Interviewer: The target is a HEAT repeat protein from Desulfobacter: MKDHIFGNLIDWGSTLDTLHLLRDSATLDDHQEELIRLLRYDKNWRLREAAVEAAVTLRKPSIEMVNQIVQLIKRDDLYYNIRIMATEVLSTLLPVIMENKELNKNLVRVFINEANHEVSALLSSPVPPIFHDVLDITYEQIQKFAATV

The starting minibinder is: SEERERLLREYKRLLRETRRLKRRVERYKNMFILAQDLIDFAELVIEAIENGTGNLSLSQLEYYLEKDKDDIEEIKEFIKEEEEEEEEN

Predicted starting complex, target first:
């Protein structure tokens, strides 16, 4: 039986309460597949926004989590504020991923190369200046880490 | 030649104009997405009130209404800016 701690997402007030409880008790790391379910829930962007905000508090983010964050950054069907938040979350989680010696080094390398490609492509596109600025900062960070893998 | 130089200047002008239009289209796209998101969220809140779904607390509702105000103001500012650009053209 899979983890279902967030329950039915139609009950999104209750889901938010659970999300905030897990964030505040520092137990969100145990429910990252469920957090990804929130990130991918297209029917409620406020719930997605809350999930992105909460993701910054992860202490042991998985490769799947940071891959999903990159997927949000590249989605051009999302309002840019969410993509900016996801980019900032990626910047916060990058050093945590790179310092975690328990992660598969090949998967980390694949992730870094994918993140590098996607952020570089966005920097060449007509994104708003405020998004471009956040992408620039994250790109420099990715380049620094890419040199170490 | 003078003809080559004139054509190069016109080409550069068209490139700048094309880039400007692409940025404007991107701004419209992003405001459309925001407006759709605000509409979708308003429908979720209405459904929660009418049908007892969602289980929103009063404090959750107040929080998201304040965020909606900020997003609505961003759309209003965009519309104002676009109206001013149309008057200039």
């Amino acid at each position: 039986m899979k983890d279902h701690i967030f329950g039915n997402l139609i009950d999104w007030g209750s889901t938010l309460d659970t999300l905030h409880l897990l964030r505040d008790s520092a137990t969100l790391d145990d429910h990252q597949e469920e957090l990804i379910r929130l990130l991918r829930y297209d029917k409620n962007w406020r719930l997605r926004e809350a999930a992105v905000e909460a993701a910054v508090t992860l202490r042991k983010p998985s490769i799947e989590m940071v891959n999903q964050i990159v997927q949000l950054i590249k989605r051009d069907d999302l309002y840019y504020n969410i993509r900016i938040m996801a980019t900032e979350v990626l910047s916060t989680l990058l050093p945590v991923i790179m310092e975690n010696k328990e992660l598969n080094k090949n998967l980390v390398r694949v992730f870094i190369n994918e993140a590098n490609h996607e952020v570089s492509a966005l920097l060449s596109s007509p994104v708003p200046p405020i998004f471009h600025d956040v992408l620039d900062i994250t790109y420099e960070q990715i380049q620094k880490f890419a040199a170490t893998v | 030649s003078e003809e080559r130089e004139r054509l190069l200047r016109e080409y550069k002008r068209l490139l700048r104009e094309t880039r400007r239009l692409k940025r404007r289209v991107e701004r419209y796209k992003n405001m459309f997405i925001l407006a759709q998101d605000l509409i979708d969220f308003a429908e979720l809140v209405i459904e929660a009130i009418e049908n007892g779904t969602g289980n929103l607390s009063l404090s959750q509702l107040e929080y998201y209404l304040e965020k909606d105000k900020d997003d609505i103001e961003e759309i209003k500012e965009f519309i104002k800016e676009e109206e001013e650009e149309e008057e200039e053209n």

Designer: The structures and the effect of each change come from computer predictions, not measurements.

Interviewer: What happens on changing the binder's lysine 67 to asparagine, in helix 3?

Designer: Predicted binding is far weaker. Lys67 lies against target Arg46 and forms salt bridges with target Glu49 and Glu53. The short, neutral asparagine only grazes Arg46, so this spot probably needs lysine's reach and charge.

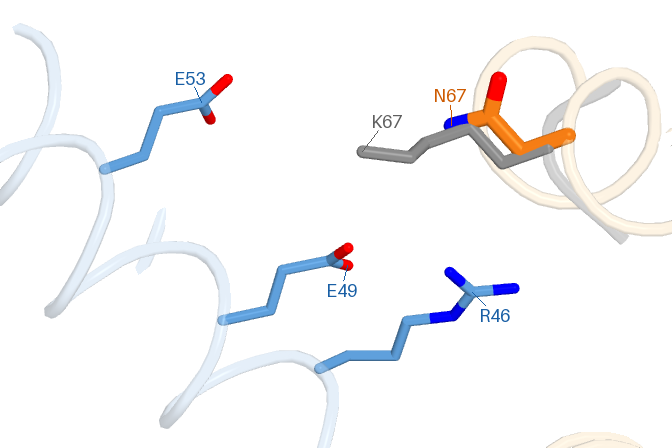
Lysine 67 to asparagine, with the old side chain gray, the new one orange, and target Arg46, Glu49 and Glu53 blue. Here and below, any dashes link polar atoms that lie close in one sampled model; the text goes by what most predictions agree on, which may be fewer bonds.

Interviewer: And aspartate 37 to asparagine in helix 2, with glycine 54 to alanine in the following loop?

Designer: This variant ranks higher and becomes the incumbent. Asn37 keeps aspartate's packing and backbone hydrogen bond with target Trp45. Ala54 retains the backbone bond to target Gly13, but trades those to Ile10 and Trp12 for packing on Trp12. Either the added methyl or the removed charge could be helping.

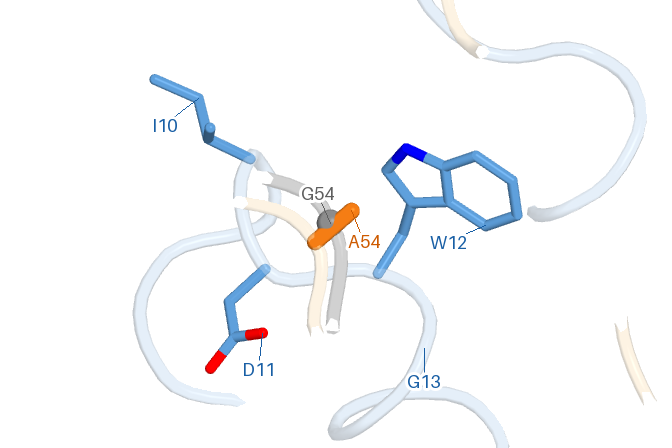
Glycine 54 to alanine, beside target Ile10, Asp11, Trp12 and Gly13.

Interviewer: What about lysine 29 to glutamate and asparagine 37 to glycine, both in helix 2?

Designer: That ranks lower. Glu29 loses lysine's salt bridge and hydrogen bond to target Asp76, while Gly37 keeps the backbone bond to target Trp45 but no longer packs there. Glycine may also loosen the helix.

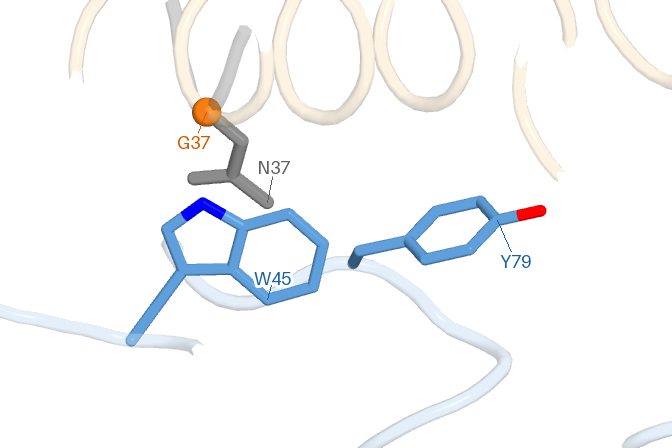
Asparagine 37 to glycine, near target Trp45 and Tyr79.

Interviewer: In the same helix, asparagine 30 to tyrosine and isoleucine 33 to histidine?

Designer: Predicted binding weakens. Asn30 touches target Tyr79 and Tyr80, whereas Tyr30 meets only Tyr80. Ile33 fits against target Asp77, Leu78 and Tyr79, but His33 shifts to Tyr79 and Tyr80. Binder Lys29 also loses its salt bridge, suggesting that the rings sit awkwardly on this target loop.

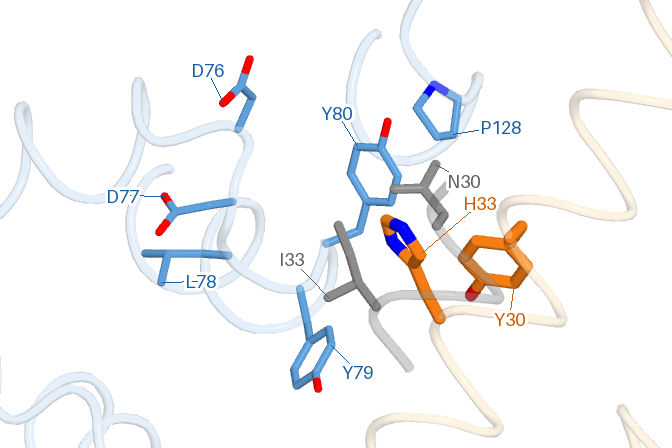
Isoleucine 33 to histidine and asparagine 30 to tyrosine, along target Asp76 through Tyr80.

Interviewer: How about glutamate 26 to methionine, in the loop before helix 2, with asparagine 30 to phenylalanine?

Designer: It ranks far lower. Position 26 moves from brushing target Pro126 to resting on Pro128. Phe30 also reaches that proline, keeping target Tyr80 but leaving Tyr79. The new hydrophobic contacts apparently do not replace what the polar residues provide.

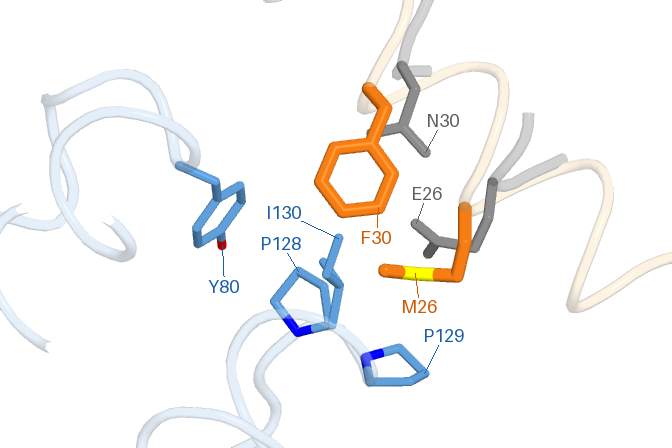
Asparagine 30 to phenylalanine and glutamate 26 to methionine near target Tyr80 and Pro128, with the old binder overlaid on the new pose.

Interviewer: Take asparagine 37 to methionine, with the loop's asparagine 55 to glycine.

Designer: The pair ranks below the incumbent. Met37 holds on to target Trp45 and adds Tyr79, but Gly55 gives up asparagine's hydrogen bond to target Asp11, and binder Lys29 loses its bonds to target Asp76. Those losses, or a floppier loop, may outweigh the extra packing.

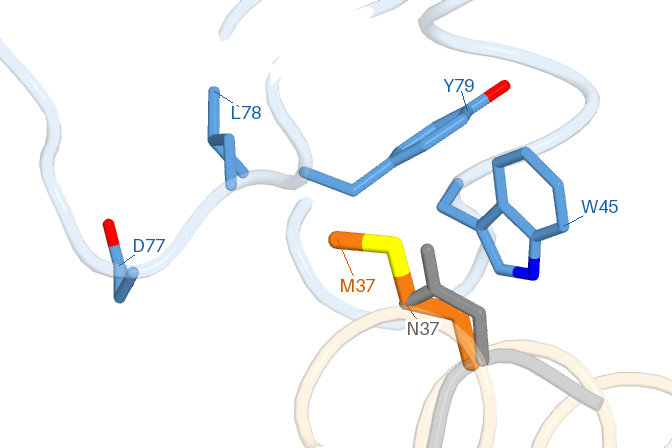
Asparagine 37 to methionine, with target Trp45 and Tyr79.

Interviewer: What does aspartate 68 to leucine do in helix 3?

Designer: It makes predicted binding far weaker. Aspartate forms a salt bridge with target Arg46, which leucine cannot do. That pairing is probably important, although the variant's placement is too uncertain to describe new contacts.

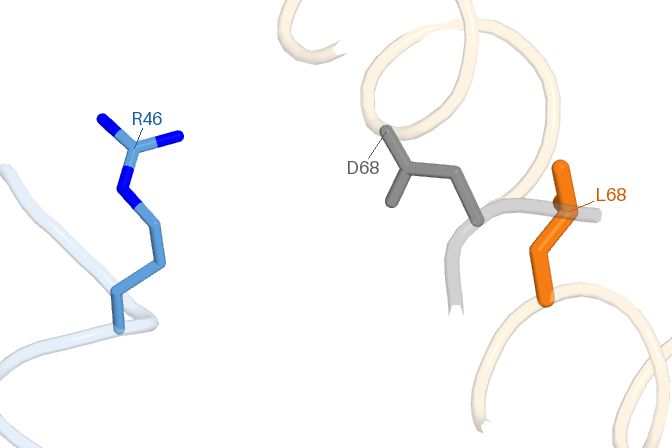
Aspartate 68 to leucine, beside target Arg46.

Interviewer: And valine 45 to threonine, in helix 2?

Designer: This ranks higher and is carried forward. Valine makes no consistent target contact, and the similarly sized, more polar threonine only brushes target Trp12. The benefit may be indirect: binder Leu34 now meets target Trp45 and binder Phe41 meets target Asn44, though some other contacts disappear.

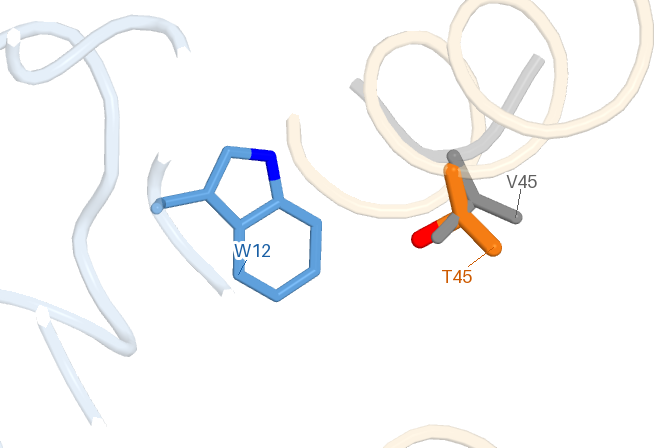
Valine 45 to threonine, near target Trp12.

Interviewer: What of tyrosine 11 to phenylalanine in helix 1, with tyrosine 28 to aspartate in the loop after it?

Designer: Predicted binding is far stronger, making this the incumbent. Neither position steadily touches the target, before or after. Elsewhere, binder Leu44 and Tyr64 gain packing on target Trp12, and contacts with target Pro126 vanish. The binder may settle differently, but direct contacts do not explain the gain.

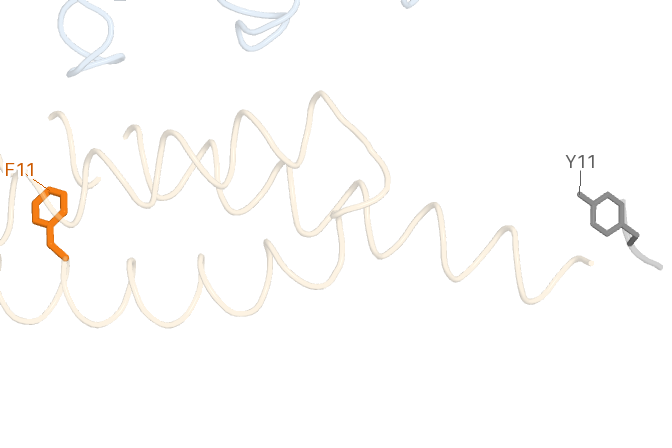
Tyrosine 11 to phenylalanine, with the old binder overlaid on the new pose and no target residue close enough to draw.

Interviewer: Consider asparagine 30 to tryptophan and alanine 54 to methionine.

Designer: That variant ranks far lower. Trp30 adds contact with target Pro128 but loses asparagine's hydrogen bond to the backbone of target Tyr80. Met54 leans on target Trp12 and loses the backbone bond to Gly13. Bulk seems a poor substitute for these bonds.

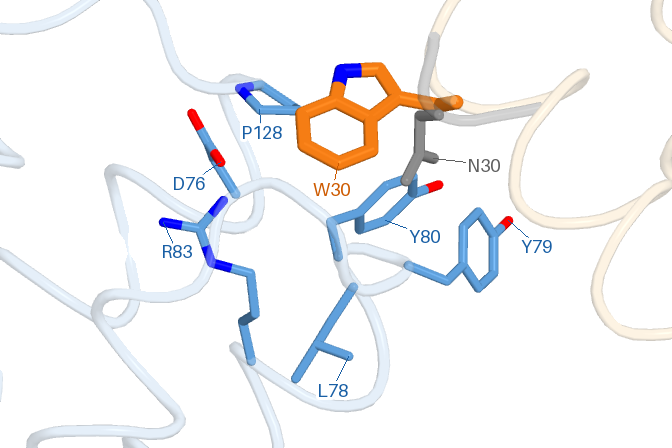
Asparagine 30 to tryptophan, among target Tyr79, Tyr80 and Pro128.

Interviewer: How do isoleucine 33 to glutamine and phenylalanine 41 to leucine fare, in helix 2?

Designer: Predicted binding is much weaker. Gln33 exchanges packing along target Asp77 to Tyr79 for a hydrogen bond to the Asp76 backbone. Leu41 still meets target Trp12 and Arg46 but lets go of Asn44. Both changes shrink the nonpolar contact surface, a plausible cause.

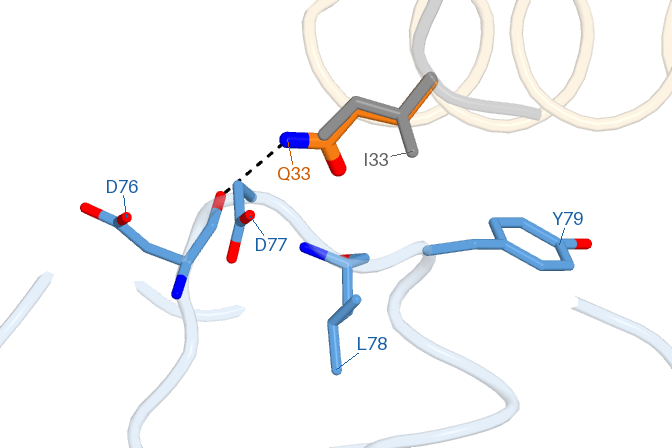
Isoleucine 33 to glutamine, facing target Asp76 through Tyr79.

Interviewer: And isoleucine 33 to tyrosine, with its neighbor leucine 34 to methionine?

Designer: Together they rank lower. Tyr33 keeps target Asp77 but loses Leu78 and Tyr79, while Met34 keeps target Tyr79 but loses Trp45. The branched originals appear to match this surface more closely.

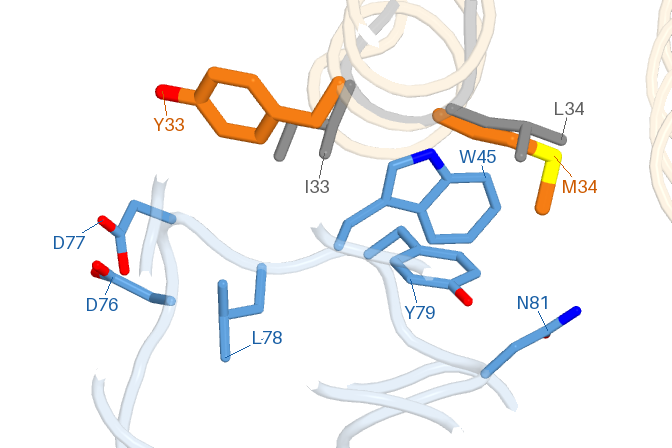
Isoleucine 33 to tyrosine and leucine 34 to methionine, near target Trp45, Asp77, Leu78 and Tyr79.

Interviewer: What about lysine 29 to alanine?

Designer: The ranking is about the same, and the incumbent stays. Alanine drops the salt bridge and hydrogen bond to target Asp76, so these look dispensable. Their loss alone therefore probably does not explain the earlier setbacks.

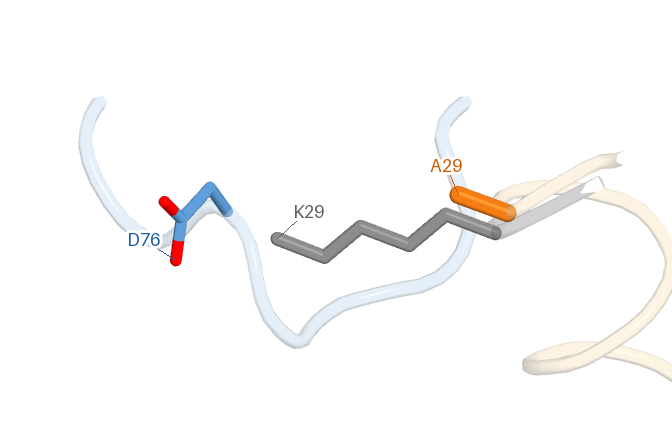
Lysine 29 to alanine, opposite target Asp76.

Interviewer: Then phenylalanine 32 to tyrosine in helix 2, with glutamine 60 to leucine in helix 3?

Designer: Predicted binding is essentially unchanged, and neither is kept. Position 32 has no lasting target contact either way. Leu60 loses glutamine's hydrogen bonds to target Gly13 and Asp17 but gains packing on Leu16, perhaps an even exchange.

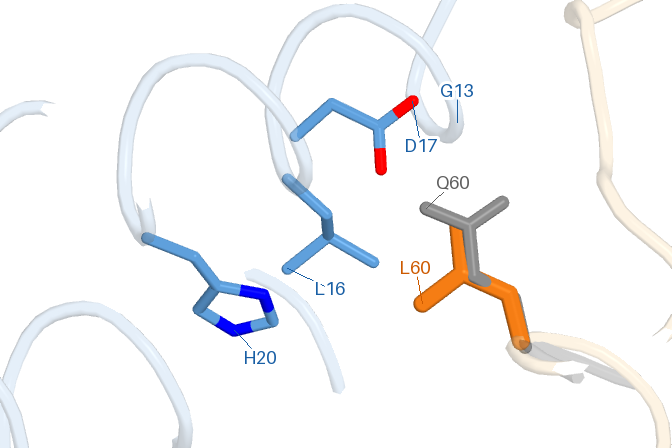
Glutamine 60 to leucine, with target Gly13, Leu16 and Asp17.

Interviewer: What follows from leucine 38 to glutamate in helix 2 and leucine 56 to lysine in the loop?

Designer: The variant ranks lower. Glu38 turns a glancing contact with target Arg46 into a salt bridge, and Lys56 leaves target Trp12 to pair with Asp11. Binder Leu44 also loses Trp12, and binder Ala54 its backbone bond. The new charge pairs apparently cannot repay those losses.

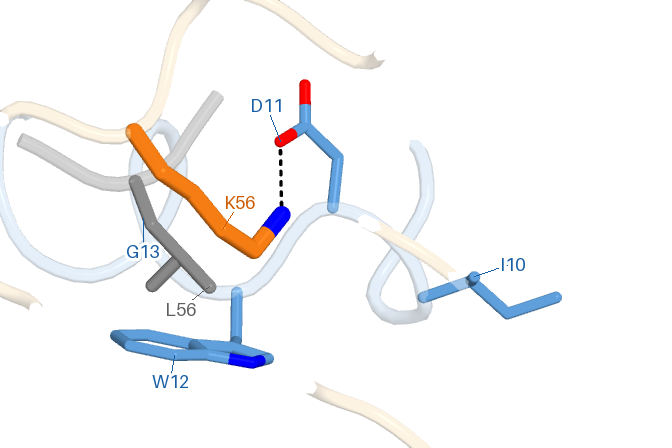
Leucine 56 to lysine, beside target Asp11 and Trp12.

Interviewer: And tyrosine 64 to phenylalanine, in helix 3?

Designer: It ranks about level with the incumbent, which stays. Either ring lies against target Trp12, Leu16 and Arg46, so the hydroxyl seems to add little.

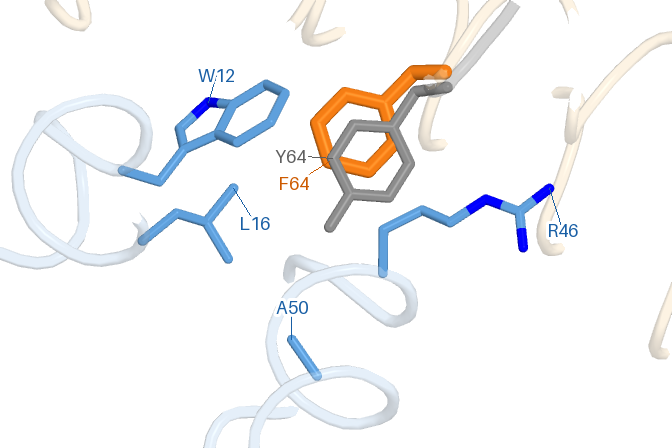
Tyrosine 64 to phenylalanine, among target Trp12, Leu16 and Arg46.

Interviewer: How about leucine 44 to phenylalanine in helix 2, with aspartate 71 to alanine in helix 3?

Designer: Predicted binding weakens sharply. Phe44 keeps target Trp12 but loses Asn44, and Ala71 gives up the salt bridge to target Arg46. The missing charge is a likely contributor, though the two effects cannot be separated.

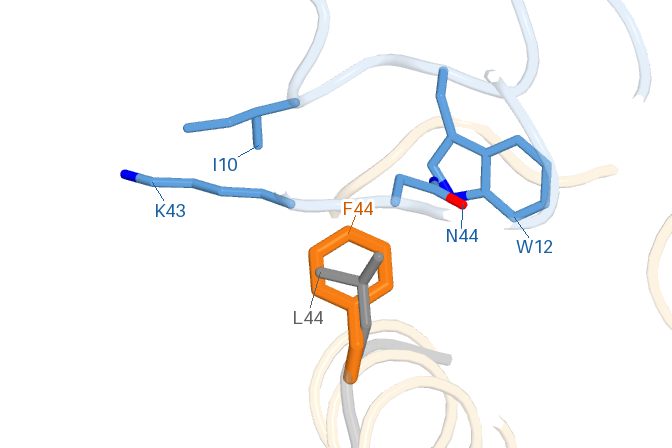
Leucine 44 to phenylalanine, near target Trp12 and Asn44.

Interviewer: What happens with tyrosine 64 to aspartate?

Designer: It ranks lower. Aspartate loses the ring's packing on target Trp12 and Leu16 and hardly reaches Arg46, despite their opposite charges. Since phenylalanine is tolerated, the large hydrophobic ring is probably what matters.

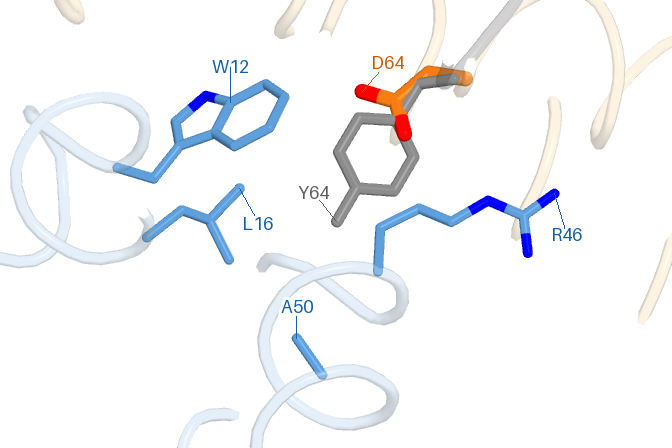
Tyrosine 64 to aspartate, among target Trp12, Leu16 and Arg46.

Interviewer: And isoleucine 33 to phenylalanine, with aspartate 71 to tryptophan?

Designer: Binding is predicted to be weaker. Phe33 preserves isoleucine's contacts with target Asp77, Leu78 and Tyr79. Trp71 loses the salt bridge to target Arg46 and only skims Tyr79 and Asn81. That again points toward binder Asp71, without clearing the phenylalanine.

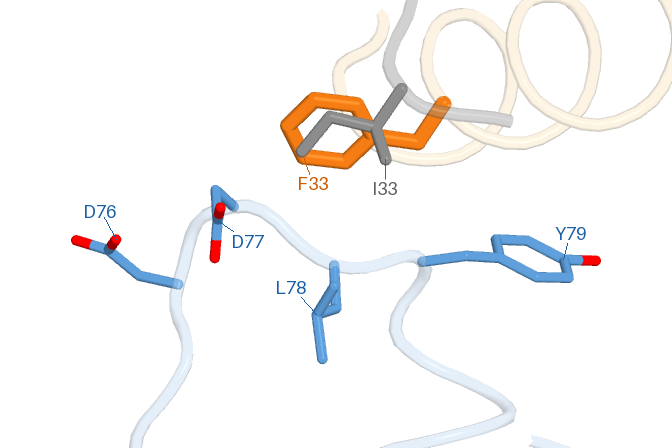
Isoleucine 33 to phenylalanine, facing target Asp76 through Tyr79.

Interviewer: Which design ranks highest overall?

Designer: The incumbent, with far stronger predicted binding than the start and a confidently modelled interface. It carries tyrosine 11 to phenylalanine, tyrosine 28 to aspartate, aspartate 37 to asparagine, valine 45 to threonine and glycine 54 to alanine.

Its sequence is: SEERERLLREFKRLLRETRRLKRRVERDKNMFILAQNLIDFAELTIEAIENGTANLSLSQLEYYLEKDKDDIEEIKEFIKEEEEEEEEN

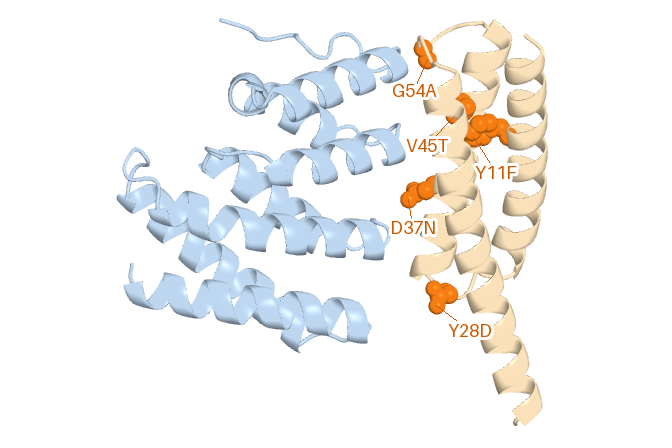
The final complex, with the target pale blue, the binder pale orange and side chains that differ from the start as orange spheres.

Interviewer: So what does this target want from a binder?

Designer: The predictions favor acidic residues at binder positions 68 and 71 to pair with target Arg46, and a long, positive residue at 67 to reach target Glu49. Around target Trp12 they favor a hydrophobic patch of binder Phe41, Leu44 and Leu56, plus an aromatic ring at 64.

Against target Trp45 and the stretch from Asp77 to Tyr80, they favor the binder's branched Ile33 and Leu34, flanked by compact, polar Asn30 and Asn37. A small residue at 54 preserves the backbone bond to target Gly13. The evidence is clearest at 64, 67 and 68, which are changed alone, while the other preferences rest on paired changes. Positions 29 and 60 appear more forgiving, and residues outside the interface can matter greatly.

The predictions argue against bulky rings at 30, stripping the charges from 67, 68 or 71, and trading hydrophobic packing for new polar contacts.